Designing a nanobody against a putative ester cyclase

A tryptophan on a strand, with arginines nearby, marked the modelled binding site on the target, a putative ester cyclase from Rhodovulum euryhalinum. Every structure and outcome here was computed, and none was measured in an experiment.

Target sequence: MTPQDLSDIYNGYIDCLNTQDWGRLGEFVHDDVEHNENRIGLPGYRDMLEGDFRAIPDLRFNIGLIVSQPPCIAARLHFDCTPIGSLFDLPVDGKRVRFDENVFYRFTGGKIRQVWSIIDKAAITAQIRDGNGGATG

Starting nanobody: QVKLEESGGGLVQAGGSLRLSCAASGSISSILDMGWFRQAPGKEREFVADIIWSGGSTYYADSVKGRFTIYRDNYKNTVYLQMNSLKPEDTAVYYCNAFDKARFTEYWGQGTQVTVSS

This is the structural model for those sequences.
Amino acid sequence: MTPQDLSDIYNGYIDCLNTQDWGRLGEFVHDDVEHNENRIGLPGYRDMLEGDFRAIPDLRFNIGLIVSQPPCIAARLHFDCTPIGSLFDLPVDGKRVRFDENVFYRFTGGKIRQVWSIIDKAAITAQIRDGNGGATG
Amino acid sequence: QVKLEESGGGLVQAGGSLRLSCAASGSISSILDMGWFRQAPGKEREFVADIIWSGGSTYYADSVKGRFTIYRDNYKNTVYLQMNSLKPEDTAVYYCNAFDKARFTEYWGQGTQVTVSS
């Protein structure tokens, strides 16, 4: 597996998320996937993503940076979205926020087996405290 | 650094069984999982099975599911691949693999040949 082969798989995964094609999620995510050291499995992973799209109707995963070094991908994802209520335990409540996620993935057999994710919650907090996280209401 | 030593390969008739072993040594405290890949002549290396060291969770490629079983012996730092109902299509060099979470990288054994005759 080349770095480009793995990057192609990852782009397919991101497209799967952005089209909310949950029936195909198992093509990209391992049945026993772990997220931040919790083995939530494919059903738990799908439930988490479905919940994210319900909480953030305009959610889109945008790849800002990607490093592909098999069996791993490191990515910086960018979000510019308007959560309905709380986001990552922060009271965003309809404010438009911009933030990034730094995430590491370990793949096995071409599928995501483990994910380590950090959300830039400080950026969200600053936008809430400064009274405006977005351009329009 | 981590060293992986495979054994157990050989020649077997279709329908037969083999057990592969992979012994890990060295700086193994940060190994998260171990597994097996295989490569047939003229083909890309493909995933076969793995086992998560903590908790023992396993995963199998669809082509071997129900025929192969991966398991570990923590006492010996060894992972086994029990291969049953072997087919000529299983003929390949089998490689042990270990993922090191501290270095965010993997280690490979030198491989062991499995040949399934019809």
């Amino acid at each position: 597996m080349t770095p480009q082969d793995l990057s192609d798989i990852y782009n397919g995964y991101i497209d799967c998320l952005n089209t909310q094609d949950w029936g195909r999620l198992g093509e990209f995510v391992h049945d026993d996937v772990e997220h931040n050291e919790n083995r939530i499995g494919l059903p738990g992973y799908r439930d988490m993503l479905e919940g994210d799209f319900r909480a953030i109707p305009d959610l889109r995963f945008n790849i800002g940076l990607i490093v592909s070094q098999p069996p791993c991908i490191a990515a910086r994802l960018h979000f510019d979205c308007t959560p309905i209520g709380s986001l990552f335990d922060l009271p965003v409540d309809g404010k438009r926020v911009r933030f990034d996620e730094n995430v590491f993935y370990r793949f096995t057999g071409g599928k995501i087996r483990q994910v380590w994710s950090i959300i830039d919650k400080a950026a969200i907090t600053a936008q809430i405290r400064d009274g405006n996280g977005g351009a329009t209401g | 650094q981590v060293k992986l030593e495979e054994s157990g390969g050989g020649l077997v008739q279709a329908g037969g069984s083999l057990r592969l072993s992979c012994a890990a040594s060295g700086s193994i405290s940060s190994i998260l999982d171990m597994g097996w890949f295989r490569q047939a002549p003229g083909k890309e290396r493909e995933f076969v099975a793995d086992i998560i060291w903590s908790g023992g969770s396993t995963y199998y490629a669809d082509s071997v599911k129900g025929r192969f079983t991966i398991y570990r012996d923590n006492y010996k730092n060894t992972v086994y691949l029990q291969m049953n109902s072997l087919k000529p299509e299983d003929t390949a060099v089998y490689y042990c693999n270990a993922f090191d979470k501290a270095r965010f990288t993997e280690y490979w054994g030198q491989g062991t040949q499995v040949t399934v005759s019809s």

Numbering runs sequentially along each chain and follows no antibody scheme. In the starting model, binder D33 in CDR1 and D50 in CDR2 formed salt bridges with target R106 and R113, respectively. In CDR3, binder F99 lay against target P71, C72 and R106, and binder F104 against target C72, F104 and W116. Each variant was made from the best design so far, called the baseline.

The substitutions D33F and S57F weakened predicted binding relative to the baseline. Binder D33 had paired with target R106, and S57 in CDR2 had hydrogen-bonded to target D32 and R39. Phenylalanine can do neither, a plausible cause, although the variant could not be placed reliably.

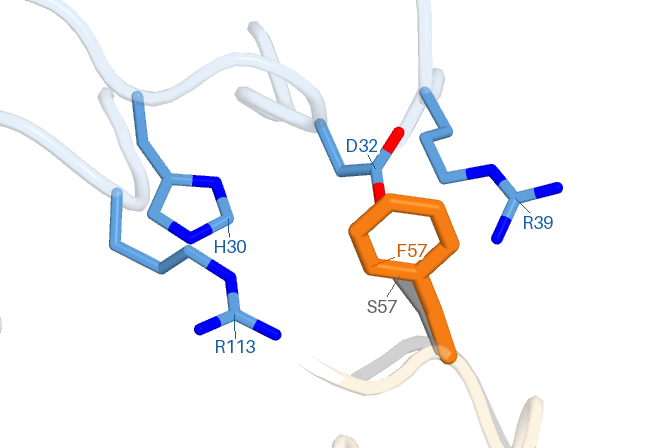
S57F overlaid on the baseline pose near target D32 and R39, with the old side chain gray, the new one orange and target residues blue. Throughout, dashed lines are the polar contacts of just the one model drawn; the text counts only contacts that most of the models share.

The combination D50Y, I52T, N97E and E106D was computed to be unfavorable for binding. Binder D50 and I52 had met target R113, while in CDR3, N97 had grazed target R106 and E106 had touched target P71. No dependable pose emerged, but removing the charge opposite R113 may have hurt.

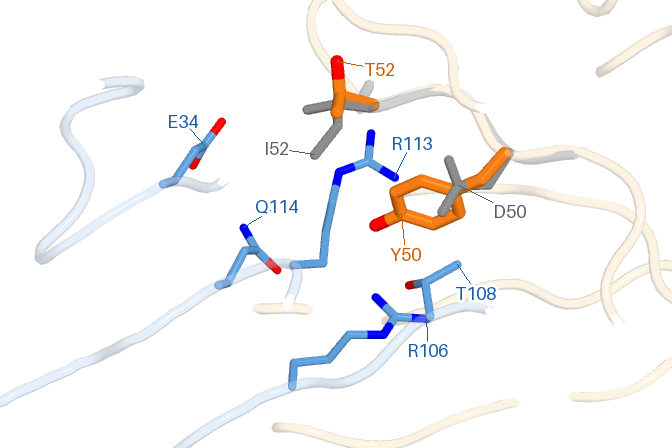
D50Y and I52T overlaid on the baseline pose near target E34 and R113.

Against the baseline, D33N, D50S, I52V and S57G were predicted to leave the nanobody a poorer binder. Its placement was uncertain. The acids facing target R106 and R113 were gone, as was the hydroxyl near target D32 and R39, suggesting that neutral replacements served this charged surface poorly.

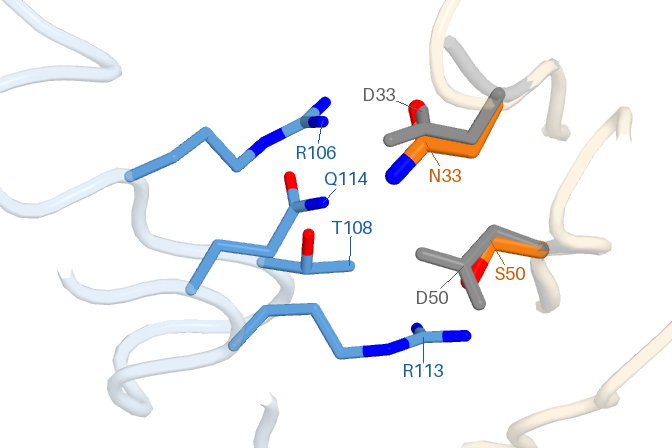
D33N and D50S overlaid on the baseline pose near target R106 and R113.

D33S, Y59L, F99W and F104W produced looser modelled binding, with no trustworthy pose. They removed the partner of target R106, replaced the CDR2 ring resting on target H30 and enlarged both rings beside target C72. Any of these could have been responsible.

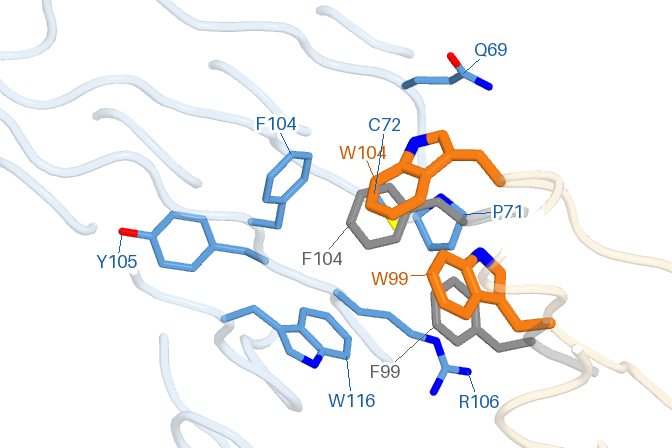
F99W and F104W near target P71, C72 and W116.

Predicted binding after I52R, Y59L, A102S and E106Q was greatly improved, and this variant became the baseline. Binder I52 had leaned on target R113, whereas R52 formed a salt bridge with target E34, despite the like charge of target R39 nearby. Binder L59 met target R113 where tyrosine had met target H30. Binder Q106 stayed on target P71 and added a hydrogen bond to the backbone of target P70. Binder position 102 made no lasting contact before or after.

Elsewhere, binder K101 gained a salt bridge with target E37, and S57 lost its packing against target R39. Pairing with the target's loop glutamates probably helped, but no single substitution could be credited.

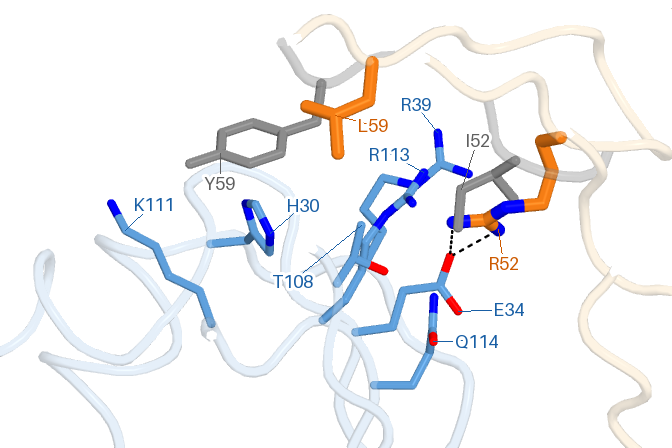
Y59L and I52R near target H30, E34, R39 and R113.

D33E and L59I weakened computed binding relative to the new baseline. Binder E33 kept target R106 and reached target R113 and Q114, but also approached the negative target E34. Binder I59 kept target R113 and added target D32. Repulsion or a poorer fit may have outweighed the extra contacts.

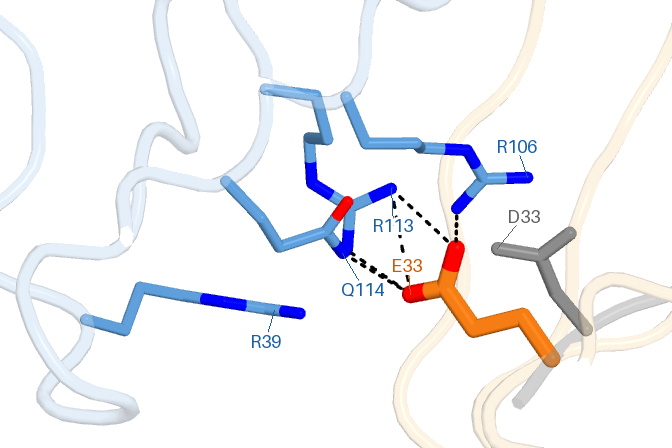
D33E near target R106, R113 and Q114.

The predicted effect of D50P, F99W, F104Y and T105N was strongly unfavorable, and the pose was unresolved. Proline removed the acid paired with target R113, and larger rings may have crowded target C72. Binder T105 had only brushed target Q69.

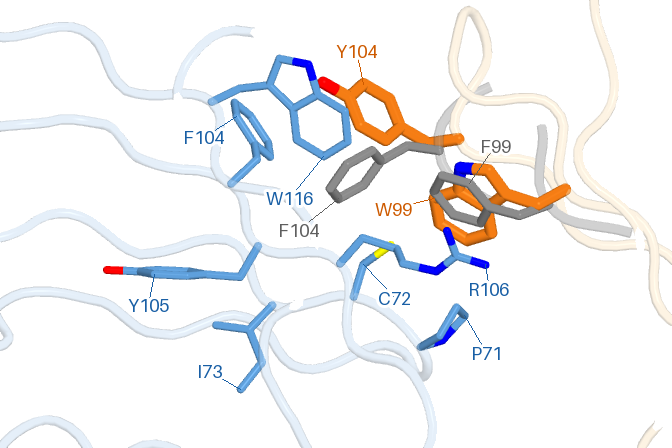
F104Y and F99W overlaid on the baseline pose near target P71, C72 and W116.

D33E, R52I, K101A and T105S were expected to make a much poorer binder. No reliable pose showed how the longer acid met target R106, or whether serine still grazed target Q69. Isoleucine and alanine, however, could not maintain the salt bridges to target E34 and E37, a likely cost.

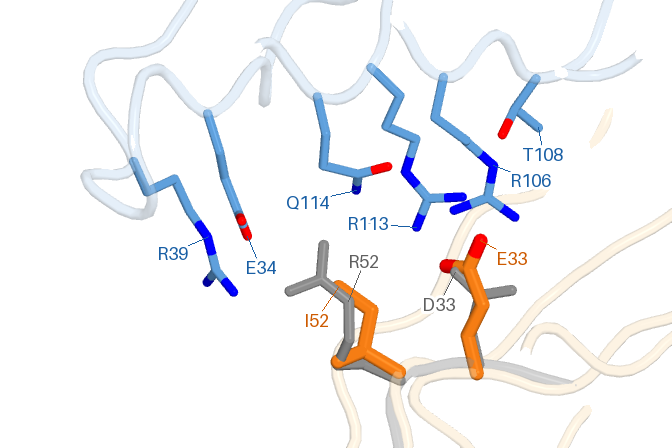
R52I and D33E overlaid on the baseline pose near target E34 and R106.

Compared with the baseline, K101A and Q106D gave far looser predicted binding and no settled pose. Alanine lacked the charge and reach with which binder K101 had engaged target E37 and W116. Aspartate, unlike glutamine, has no side-chain donor to offer the backbone of target P70. Either loss might have mattered.

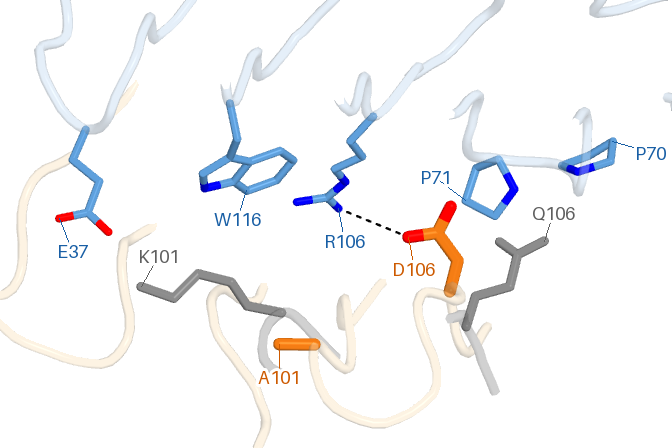
Q106D and K101A near target E37, P70 and W116.

Modelled binding after D50W, S57T, L59Y and F104S was sharply reduced, with the new contacts uncertain. Binder D50 and L59 had both engaged target R113, while S57 had only skimmed target R39. Besides the lost salt bridge, a small polar serine probably covered the patch at target C72, F104 and W116 poorly.

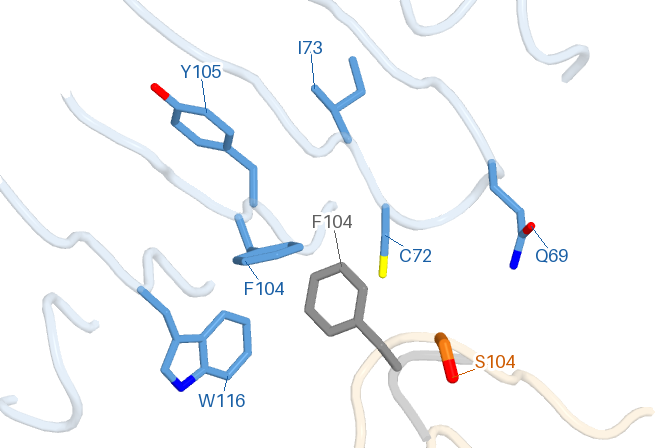
F104S overlaid on the baseline pose near target C72, F104 and W116.

F99Y and F104M greatly weakened predicted binding. Both binder phenylalanines had rested beside target C72. An added hydroxyl or a flexible methionine may have disturbed that packing, but without a credible pose the contacts could not explain so large a drop.

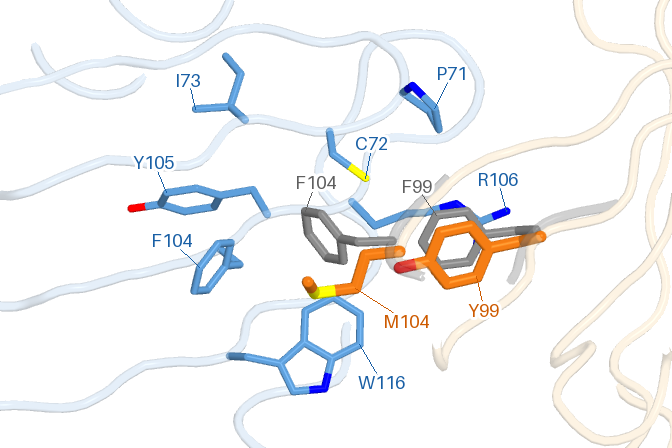
F104M and F99Y overlaid on the baseline pose near target P71, C72 and W116.

R52T, L59Y, F104M and Q106E were computed to be highly unfavorable. Binder T52 lost the salt bridge to target E34, Y59 lay on target D32 instead of R113, and E106 kept target P71 but lost the backbone hydrogen bond. Binder M104 retained only W116 of the target's hydrophobic patch. Binder L32 gained contact with that tryptophan, evidently too little to compensate.

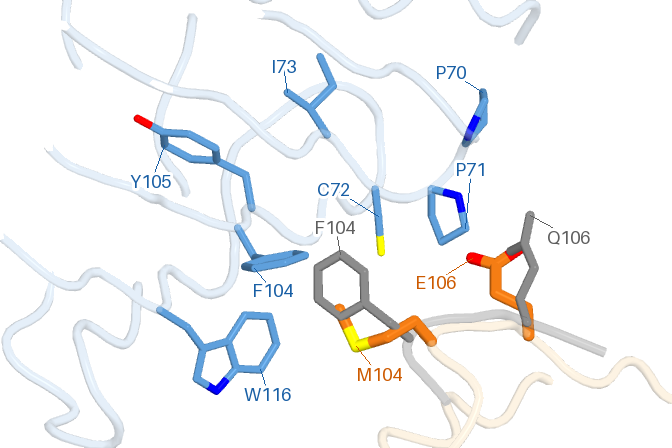
F104M and Q106E near target P70, P71, C72 and W116.

S57D and F104L were predicted to make a better binder, and both were carried forward. Where serine had hardly reached target R39, binder D57 formed a salt bridge, and binder R52 no longer showed a close like-charge contact there. Binder L104 preserved the packing against target C72, F104 and W116, so those contacts did not require a ring. The new charge pair was a plausible source of the gain, though leucine may also have fitted better.

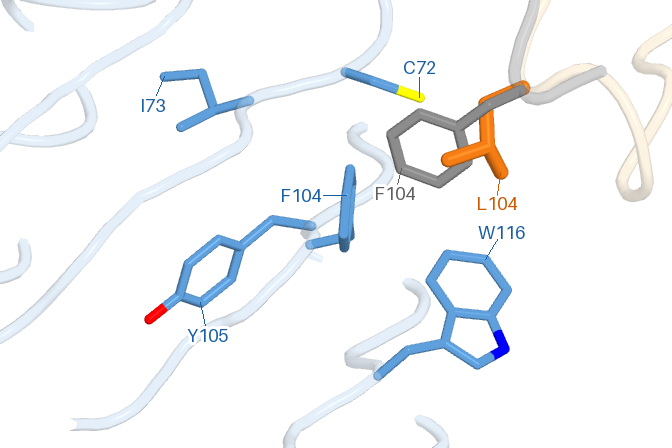
F104L near target C72, F104 and W116.

Reverting the new baseline with R52I and L59Y produced much looser computed binding and an unreliable pose. Binder R52 had paired with target E34, and L59 had nestled among target H30, T108 and R113. The loss suggested that at least one of these CDR2 residues was important.

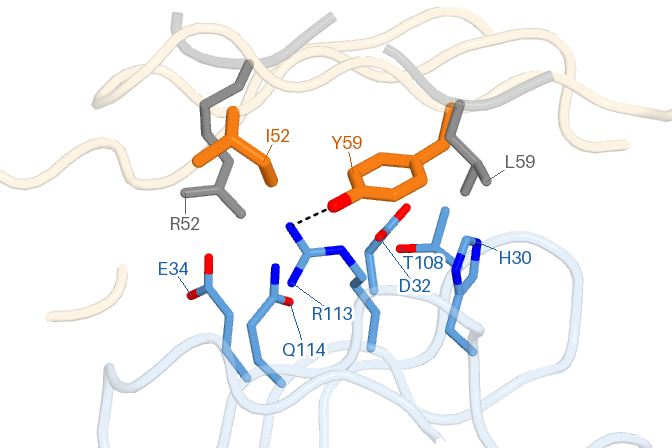
L59Y and R52I near target H30, E34 and R113.

Expected binding after D33Q, D57S, L59Y and L104F fell steeply, and the variant could not be positioned with confidence. The acids facing target R106 and R39 were lost, a likely penalty, while rings replaced the leucines beside target R113 and W116.

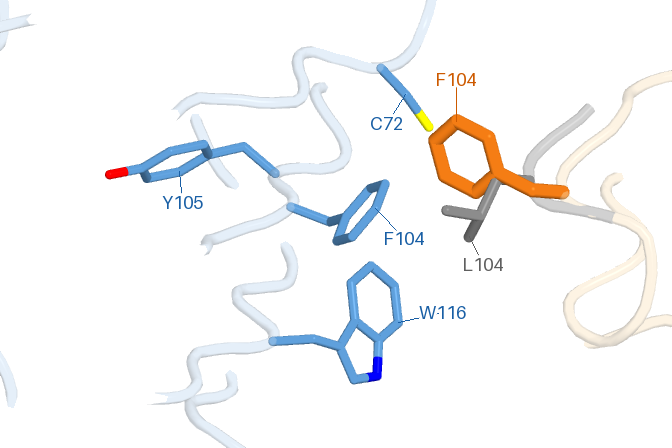
L104F overlaid on the baseline pose near target C72, F104 and W116.

F99Y and Q106K severely weakened predicted binding relative to the baseline. Binder F99 and Q106 had both touched target P71, and no convincing pose remained. A hydroxyl or positive charge may have been unwelcome beside that nonpolar ring.

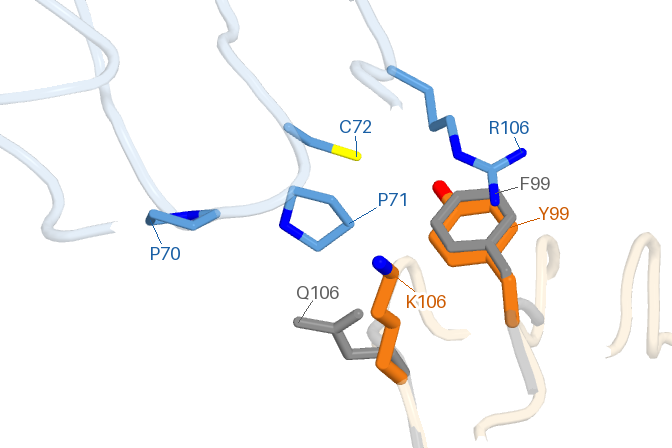
F99Y and Q106K overlaid on the baseline pose near target P70, P71 and R106.

The best design overall carried I52R, S57D, Y59L, A102S, F104L and E106Q. It was predicted to bind far better than the start, with moderate confidence in its interface, although binder E44 sat near the like charge of target D5.

Final sequence: QVKLEESGGGLVQAGGSLRLSCAASGSISSILDMGWFRQAPGKEREFVADIRWSGGDTLYADSVKGRFTIYRDNYKNTVYLQMNSLKPEDTAVYYCNAFDKSRLTQYWGQGTQVTVSS

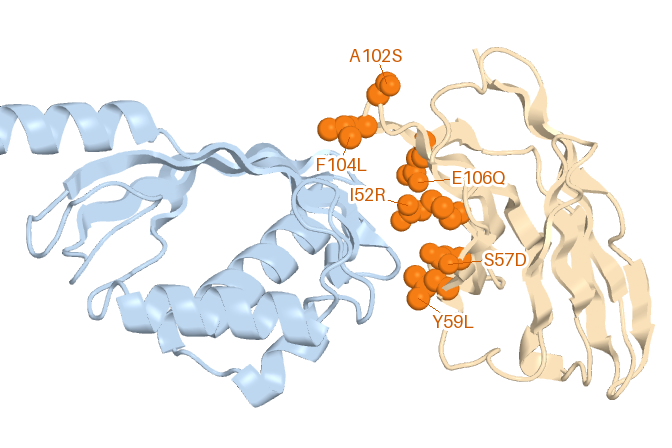
The final complex, with the target pale blue, the binder pale orange and side chains that differ from the start as orange spheres.

Because substitutions always came in groups, preferences at single positions remained inferences. The predictions favored matched charges: aspartates at binder positions 33, 50 and 57 facing target R106, R113 and R39, and binder R52 and K101 facing target E34 and E37. For packing, they favored leucine at binder 59 against target H30, T108 and R113, phenylalanine at 99 and glutamine at 106 by target P71, and leucine at 104 on the patch around target W116. They argued against removing those charges, lengthening binder D33, restoring tyrosine at binder 59, or putting rings larger than phenylalanine at binder 99 and 104.